The starting design was a helical minibinder of 93 residues, modelled against a YlxR domain-containing protein from Actinomycetes.

Target sequence: MCVGCRQRAEITELVRVVAQKCDDTTGLVVDPAKTMPGRGAWLHARAECISVATRRRAFAAALRTPGLTADPEDLAEQLGVITH

Starting binder sequence: SRIARYIRELIEVFKSSEFRRKLQEIDPRIYNRLLILINKMKREPVSSIKPEAVRNTIRALEEALRRAKDPETRRRLKRMIEILKLLLRALEQ

In silico complex, binder last:
């Protein structure tokens, strides 16, 4: 299920994101090879889903990481998505 | 301020899509460490940037530099390492 639009989709249609801790900071990173350990969240690589998920703080909830935020422009760049 | 200028320069070097792709190819863990630090610098005050996080990022980029073969990637890594070292010195004063 995409954390943006909340619609079920095949795993091949979705990109995995994970929370990664470096030093004292936890950040959202993209896991395109689906190889990183831990809990993942799944997202359509499109502007609408990026926008909705960021606005609703869906990544923090899905990744069980309170306070986790995403920069929608950086996430769009990582996914190769153009936002306006 | 000098620190704000260093941060802006780091963000500018990191904007290159080709650099980001090449660094991911070298080691996604090094790329993600740098990404997390850059995003923290964009969103939080300078006072929240810990010298140890900067130091650990320098070490990671030095490892990436040892493995990088592309001259442009090597040039950008050297520039980022230089700026991070200046930032580290400024944070520790």
């Amino acid at each position: 299920m995409c954390v943006g639009c909340r619609q079920r989709a095949e795993i091949t249609e979705l990109v995995r994101v994970v929370a990664q801790k470096c030093d004292d900071t936890t950040g959202l990173v993209v896991d395109p090879a689906k190889t990183m350990p831990g809990r993942g969240a799944w997202l359509h690589a499109r502007a609408e889903c990026i926008s909705v998920a960021t606005r609703r703080r869906a990544f923090a909830a899905a990744l069980r990481t309170p306070g986790l935020t995403a920069d929608p422009e950086d996430l769009a760049e990582q996914l190769g998505v153009i936002t306006h | 301020s000098r620190i704000a200028r260093y941060i802006r320069e780091l963000i500018e070097v990191f904007k290159s899509s080709e650099f980001r792709r090449k660094l991911q190819e070298i080691d996604p863990r090094i790329y993600n460490r740098l990404l997390i630090l850059i995003n923290k610098m964009k969103r939080e005050p300078v006072s929240s940037i810990k010298p140890e996080a900067v130091r650990n990022t320098i070490r990671a980029l030095e490892e990436a530099l040892r493995r990088a073969k592309d001259p442009e990637t090597r040039r950008r890594l050297k520039r980022m390492i230089e700026i991070l070292k200046l930032l580290l010195r400024a944070l520790e004063q």

The binder's third helix lay across the target's strands, with binder I36 at the centre of the contact. Binder R33, K50 and N56 met the acidic target loop carrying D23 and D24, while binder S17, R20 and N39 reached a target helix bearing D74 and E77. All structures and changes in binding described here were predicted by a computational model, and none was observed in an experiment.

## Variant 1: I36→V/N39→H

Binder I36 had nestled among target Q20, C22, T25, G27 and V29, and binder N39 had hydrogen-bonded to target D74. With I36→V/N39→H, computed binding went down sharply, and the starting design remained the parent sequence. The model could not place this variant reliably. The shorter valine may have underfilled the central patch, though the histidine could also have been responsible.

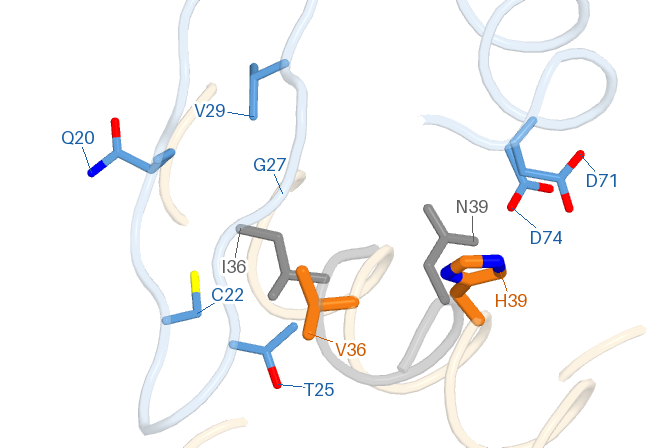
I36→V/N39→H near target Q20, C22, T25, V29 and D74, with old side chains in gray, new ones in orange and target residues in blue. These views use one predicted model apiece and draw its polar contacts as dashes; a bond that most other predictions lack is treated as absent in the text.

## Variant 2: S17→N/A53→L

S17→N/A53→L enlarged a serine that hydrogen-bonded to target E77 and an alanine that rested against target D23. The result was a much poorer predicted binder, with no dependable docking arrangement. Leucine may have been too bulky so close to the target loop, but neither mutation was tested alone.

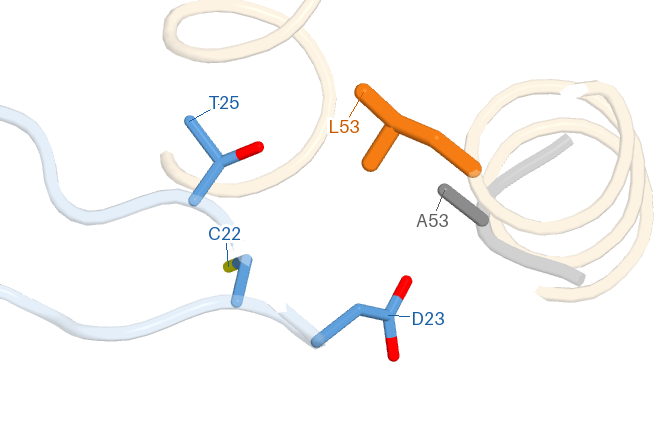
A53→L beside target C22, D23 and T25.

## Variant 3: Q24→R/R43→P

Binder Q24, in helix 2, had made no lasting contact, and R43, in helix 3, had only grazed target T25 and T69. Q24→R/R43→P gave a predicted gain and became the parent sequence.

The new R24 formed a salt bridge with target E77 and lay against Q78, while P43 had no regular partner. Elsewhere, binder K42 gained a salt bridge to target D71, binder K50 and N56 settled against target D24 and D23 respectively, and binder N39 lost its hydrogen bond. A long, positive side chain reaching the acidic target helix seemed the likeliest benefit, although the proline may also have adjusted how helix 3 sat.

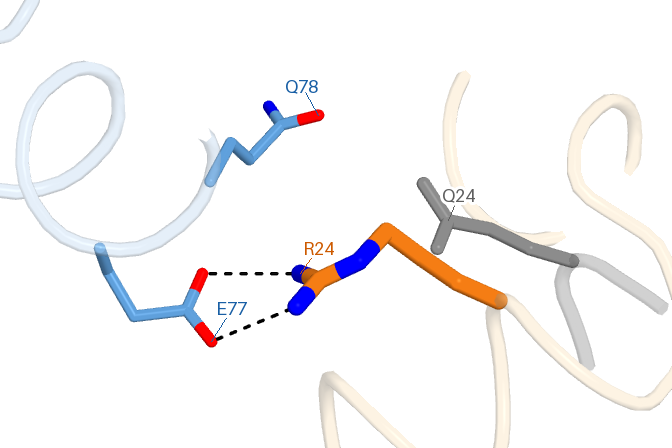
Q24→R with target E77 and Q78.

## Variant 4: R20→E/Y31→F

In the new parent sequence, binder R20 formed a salt bridge with target E77, and binder Y31 hydrogen-bonded to target D74 while touching Q78. R20→E/Y31→F produced a large predicted loss, and no convincing complex emerged. Glutamate probably faced repulsion from the acidic helix, and phenylalanine lacked the hydroxyl for the hydrogen bond. Either could have mattered.

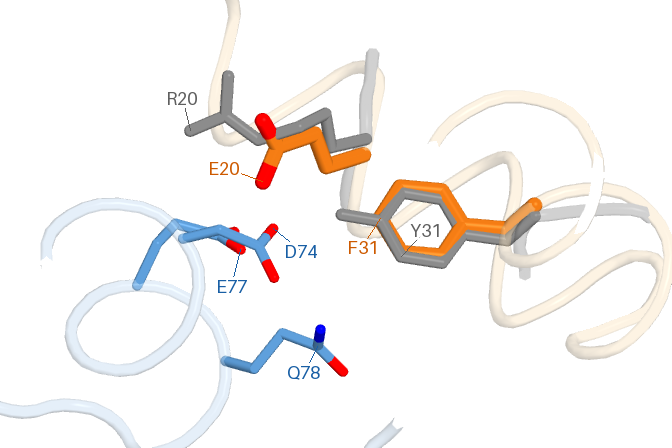
R20→E/Y31→F overlaid on the parent's pose, with target D74, E77 and Q78.

## Variant 5: R24→Q/R33→E

R24→Q/R33→E replaced the arginine paired with target E77 and the one that lay on target C22 and paired with D23. By the model, this variant was far less likely to bind, and its position on the target was uncertain. The mutations removed positive charge opposite both acidic regions, and binder E33 may also have been repelled by target D23.

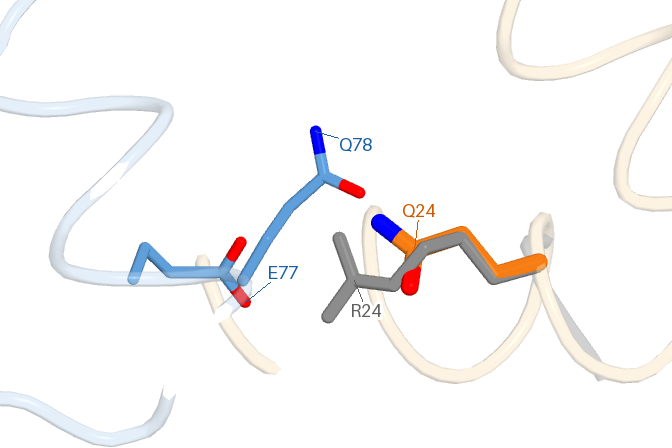
R24→Q superimposed on the parent's pose, near target E77 and Q78.

## Variant 6: K40→Q/N56→K

Binder K40 had formed a salt bridge with target D24 and a hydrogen bond with T25, while binder N56 had hydrogen-bonded to target D23. Computed binding fell steeply with K40→Q/N56→K, leaving no trustworthy structure to inspect. Net charge was unchanged, which suggested that the placement of charges and hydrogen-bonding groups around this loop mattered.

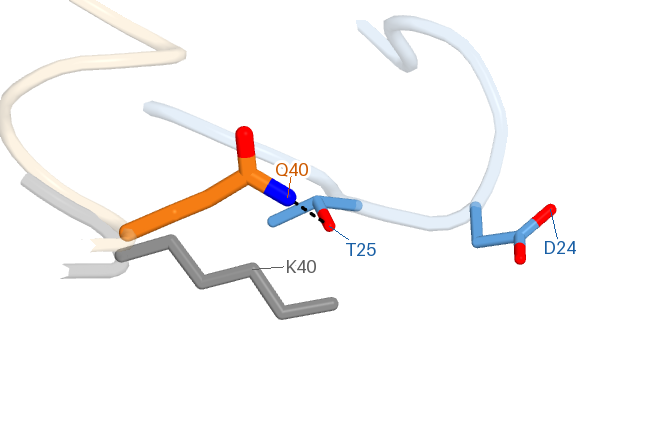
K40→Q next to target D24 and T25.

## Variant 7: K42→I/K50→V

K42→I/K50→V put branched hydrophobic residues in place of a lysine paired with target D71 and a loop lysine resting on target D24. The variant was a far poorer predicted binder and found no well-defined seat on the target. Neither replacement could complement an aspartate's charge, a plausible cause that could not be assigned to one position.

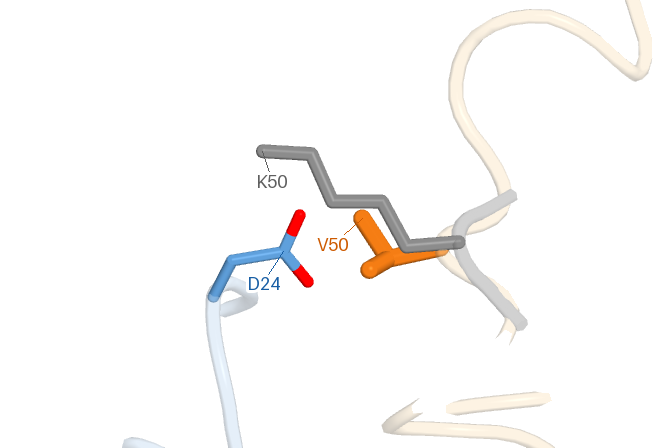
K50→V laid over the parent's pose, beside target D24.

## Variant 8: I36→N

I36→N changed only the central isoleucine, which covered the target patch around C22, G27 and V29. The predicted loss was large, and the model no longer settled on a bound arrangement. Asparagine is close to isoleucine in size but polar, so the patch probably needed a nonpolar partner. The earlier valine result was compatible with a need for sufficient bulk as well.

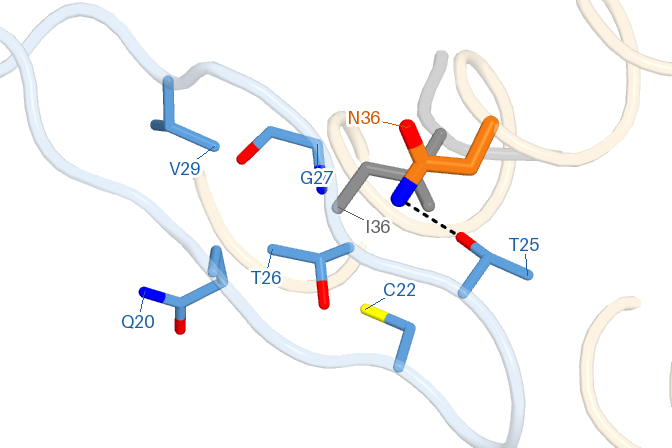
I36→N among target Q20, C22, T25, T26, G27 and V29.

## Variant 9: R24→H

R24→H exchanged the arginine that contacted target E77 and Q78 for histidine. The model judged the variant much less likely to bind and could not dock it with confidence. Histidine is shorter and mostly uncharged at neutral pH, so it presumably could not sustain the salt bridge.

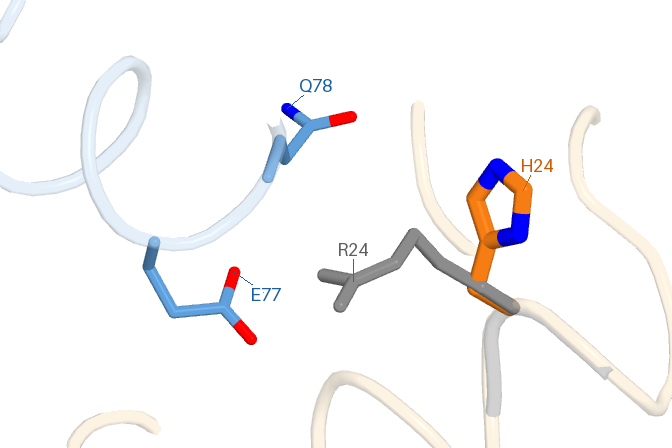
R24→H overlaid on the parent's pose, with target E77 and Q78.

## Variant 10: P28→I/P43→R

P28→I/P43→R replaced two prolines in helix 3, neither of which had consistently touched the target. Computed binding went up, and both mutations were carried into the parent sequence.

Binder I28 now packed against target P32 and M36, and the restored R43 hydrogen-bonded to target T69 and the backbone of A70. Binder K50 no longer rested on target D24. The gain could have come from the added nonpolar packing, the hydrogen bonds or a more regular helix without the prolines.

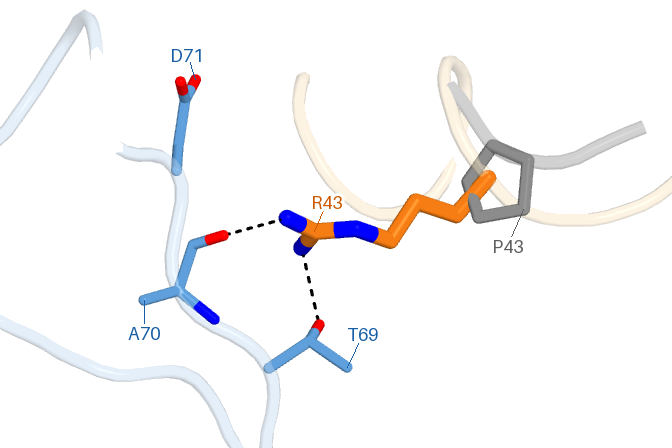
P43→R near target T69, A70 and D71.

## Variant 11: R20→K

R20→K kept the positive charge of a residue that formed a salt bridge with target E77. Predicted binding was about the same, and the parent sequence kept its arginine. The lysine lay against E77 without the salt bridge. That particular pairing therefore seemed dispensable, perhaps because a positive group remained near the acidic helix.

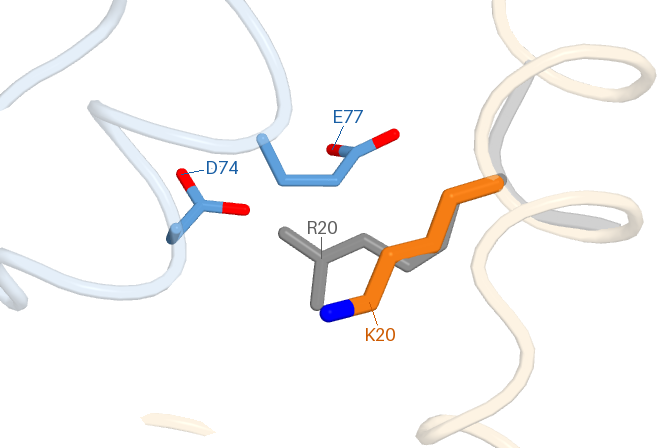
R20→K beside target D74 and E77.

## Variant 12: I28→W/R43→L

Binder I28 had sat against target P32 and M36, and binder R43 had hydrogen-bonded to target T69 and A70. I28→W/R43→L made a much poorer predicted binder.

The tryptophan lost the isoleucine's contacts and only brushed target Q78, which binder R24 no longer lay against. The leucine touched target T69 but could not supply the hydrogen bonds. An oversized ring and the missing polar contacts were both plausible causes.

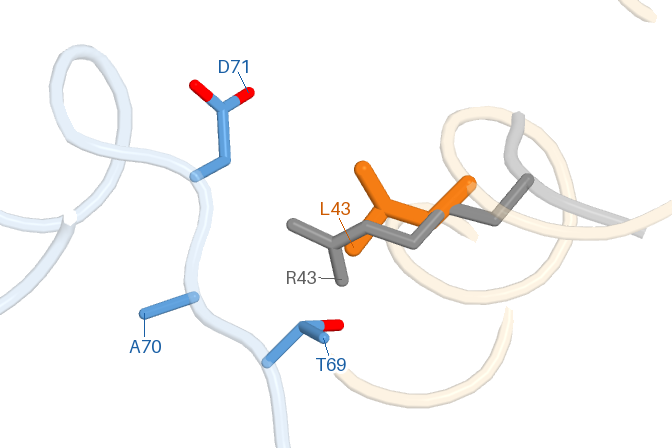
R43→L with target T69, A70 and D71.

## Variant 13: R24→E

R24→E reversed the charge of the residue that paired with target E77 and leaned on Q78. A large predicted loss followed, with no reliable placement of the binder. Repulsion from E77 was a likely contributor. Together with the histidine result, this suggested that the position called for positive charge on a long side chain.

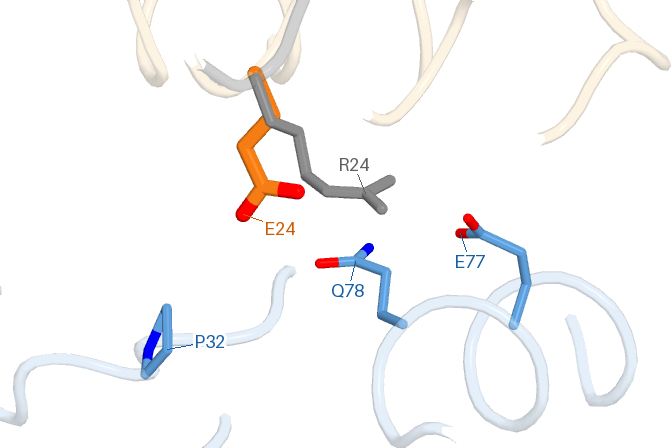
R24→E superimposed on the parent's pose, near target P32, E77 and Q78.

## Variant 14: S17→R

By this stage, binder S17 made only glancing contact with target E77. S17→R left computed binding essentially unchanged and was not kept. The arginine rested against E77 without forming a salt bridge, and binder I28 lost contact with target M36. With binder R20 and R24 already paired to E77, another positive charge may have had little to add.

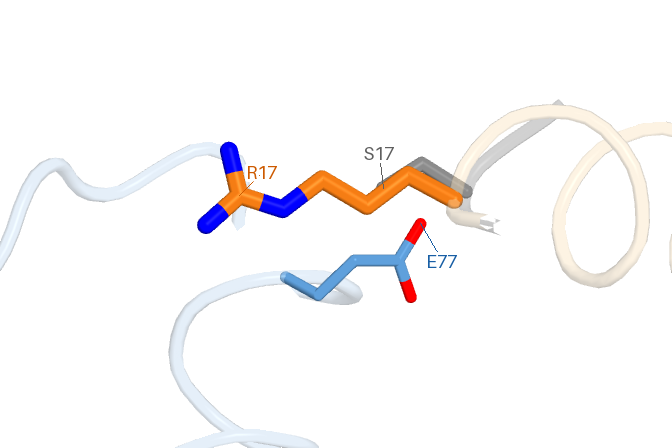
S17→R next to target E77.

## Variant 15: A4→R/S17→R

A4→R/S17→R combined the same serine mutation with one at a helix 1 alanine that had no stable target contact. By the model, the variant was about as likely to bind as the parent sequence, which stayed in place. Binder R17 again lay against target E77, while R4 found no lasting partner. Extra positive charge away from the interface apparently offered little.

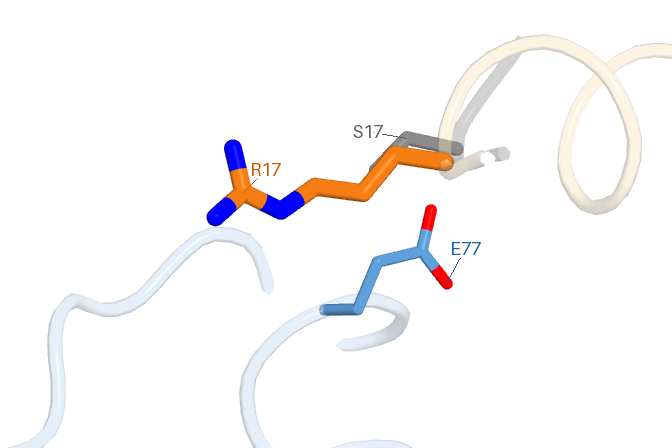
S17→R in the double mutant, with target E77.

## Variant 16: R29→Q

R29→Q altered a helix 3 arginine that had made no consistent contact with the target. The variant was a better predicted binder and became the parent sequence. The glutamine hydrogen-bonded to target Q20, while binder R43 lost its bond to the backbone of target A70. A shorter, neutral amide probably suited the uncharged Q20 better than arginine had, putting an idle position to use.

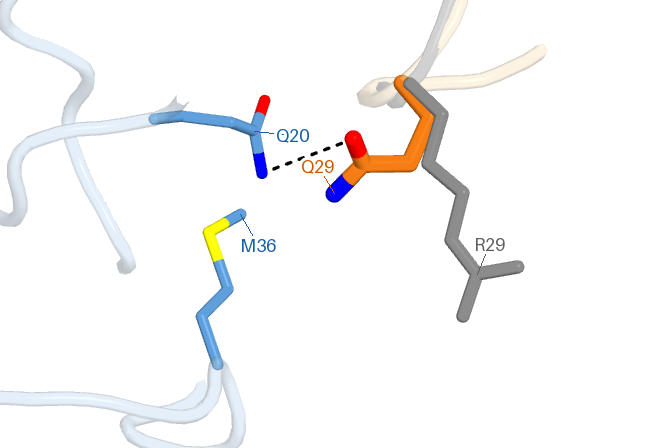
R29→Q near target Q20 and M36.

## Variant 17: K42→H

K42→H replaced the lysine that formed a salt bridge with target D71. Computed binding dropped markedly, and the mutation was not kept. The histidine made no persistent contact, and the salt bridge between binder R20 and target E77 also disappeared. Losing the charge and reach needed for D71 was the likely cause, in keeping with the earlier variant containing K42→I.

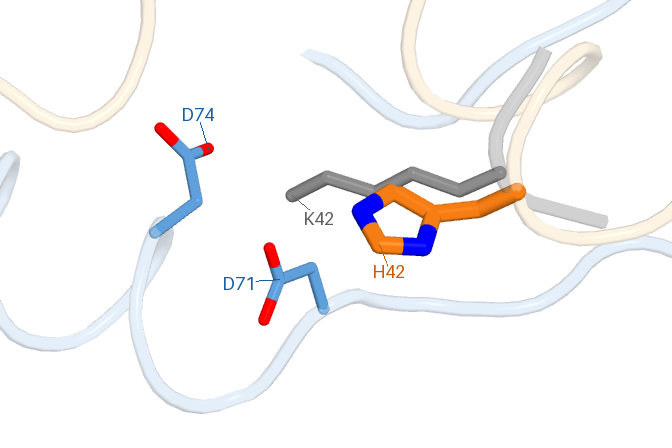
K42→H beside target D71 and D74.

## The final design and the target's preferences

Variant 16 was the best design overall and a far better predicted binder than the start. It differed from the starting sequence by Q24→R/P28→I/R29→Q, since position 43 had returned to arginine.

Final binder sequence: SRIARYIRELIEVFKSSEFRRKLREIDIQIYNRLLILINKMKREPVSSIKPEAVRNTIRALEEALRRAKDPETRRRLKRMIEILKLLLRALEQ

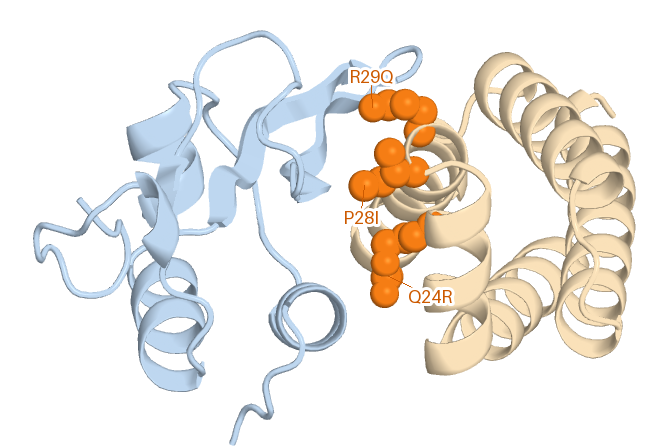
The whole final complex, with the target in pale blue, the binder in pale orange and side chains that differ from the start as orange spheres.

The predictions favored a nonpolar centre on helix 3, with binder I36 on the target strands, flanked by N32 against target V29 and L35 against target D74. Nearby, they favored a medium-sized hydrophobic residue at binder position 28 for target P32 and M36, and a neutral amide at 29 for target Q20.

Around this centre, the model preferred long, positive side chains facing particular acids: binder R24 at target E77, R33 at D23, K40 at D24 and K42 at D71. Arginine and lysine served about equally at binder position 20. Hydrogen bonds from binder R43 to target T69 and from binder N56 to target D23 added to the rim, as did the packing of binder Y31 and A53. Single mutations supported the choices at positions 24, 29, 36 and 42, whereas those at 28, 31, 33, 40, 43, 53 and 56 rested on paired mutations and were less certain.

Extra arginines at binder positions 4 and 17 brought no predicted benefit. The predictions argued against a polar residue at 36, an acid at 24, and histidine at 24 or 42. More tentatively, they also disfavored acids at 20 or 33, a smaller side chain at 36, and added bulk at 28 or 53.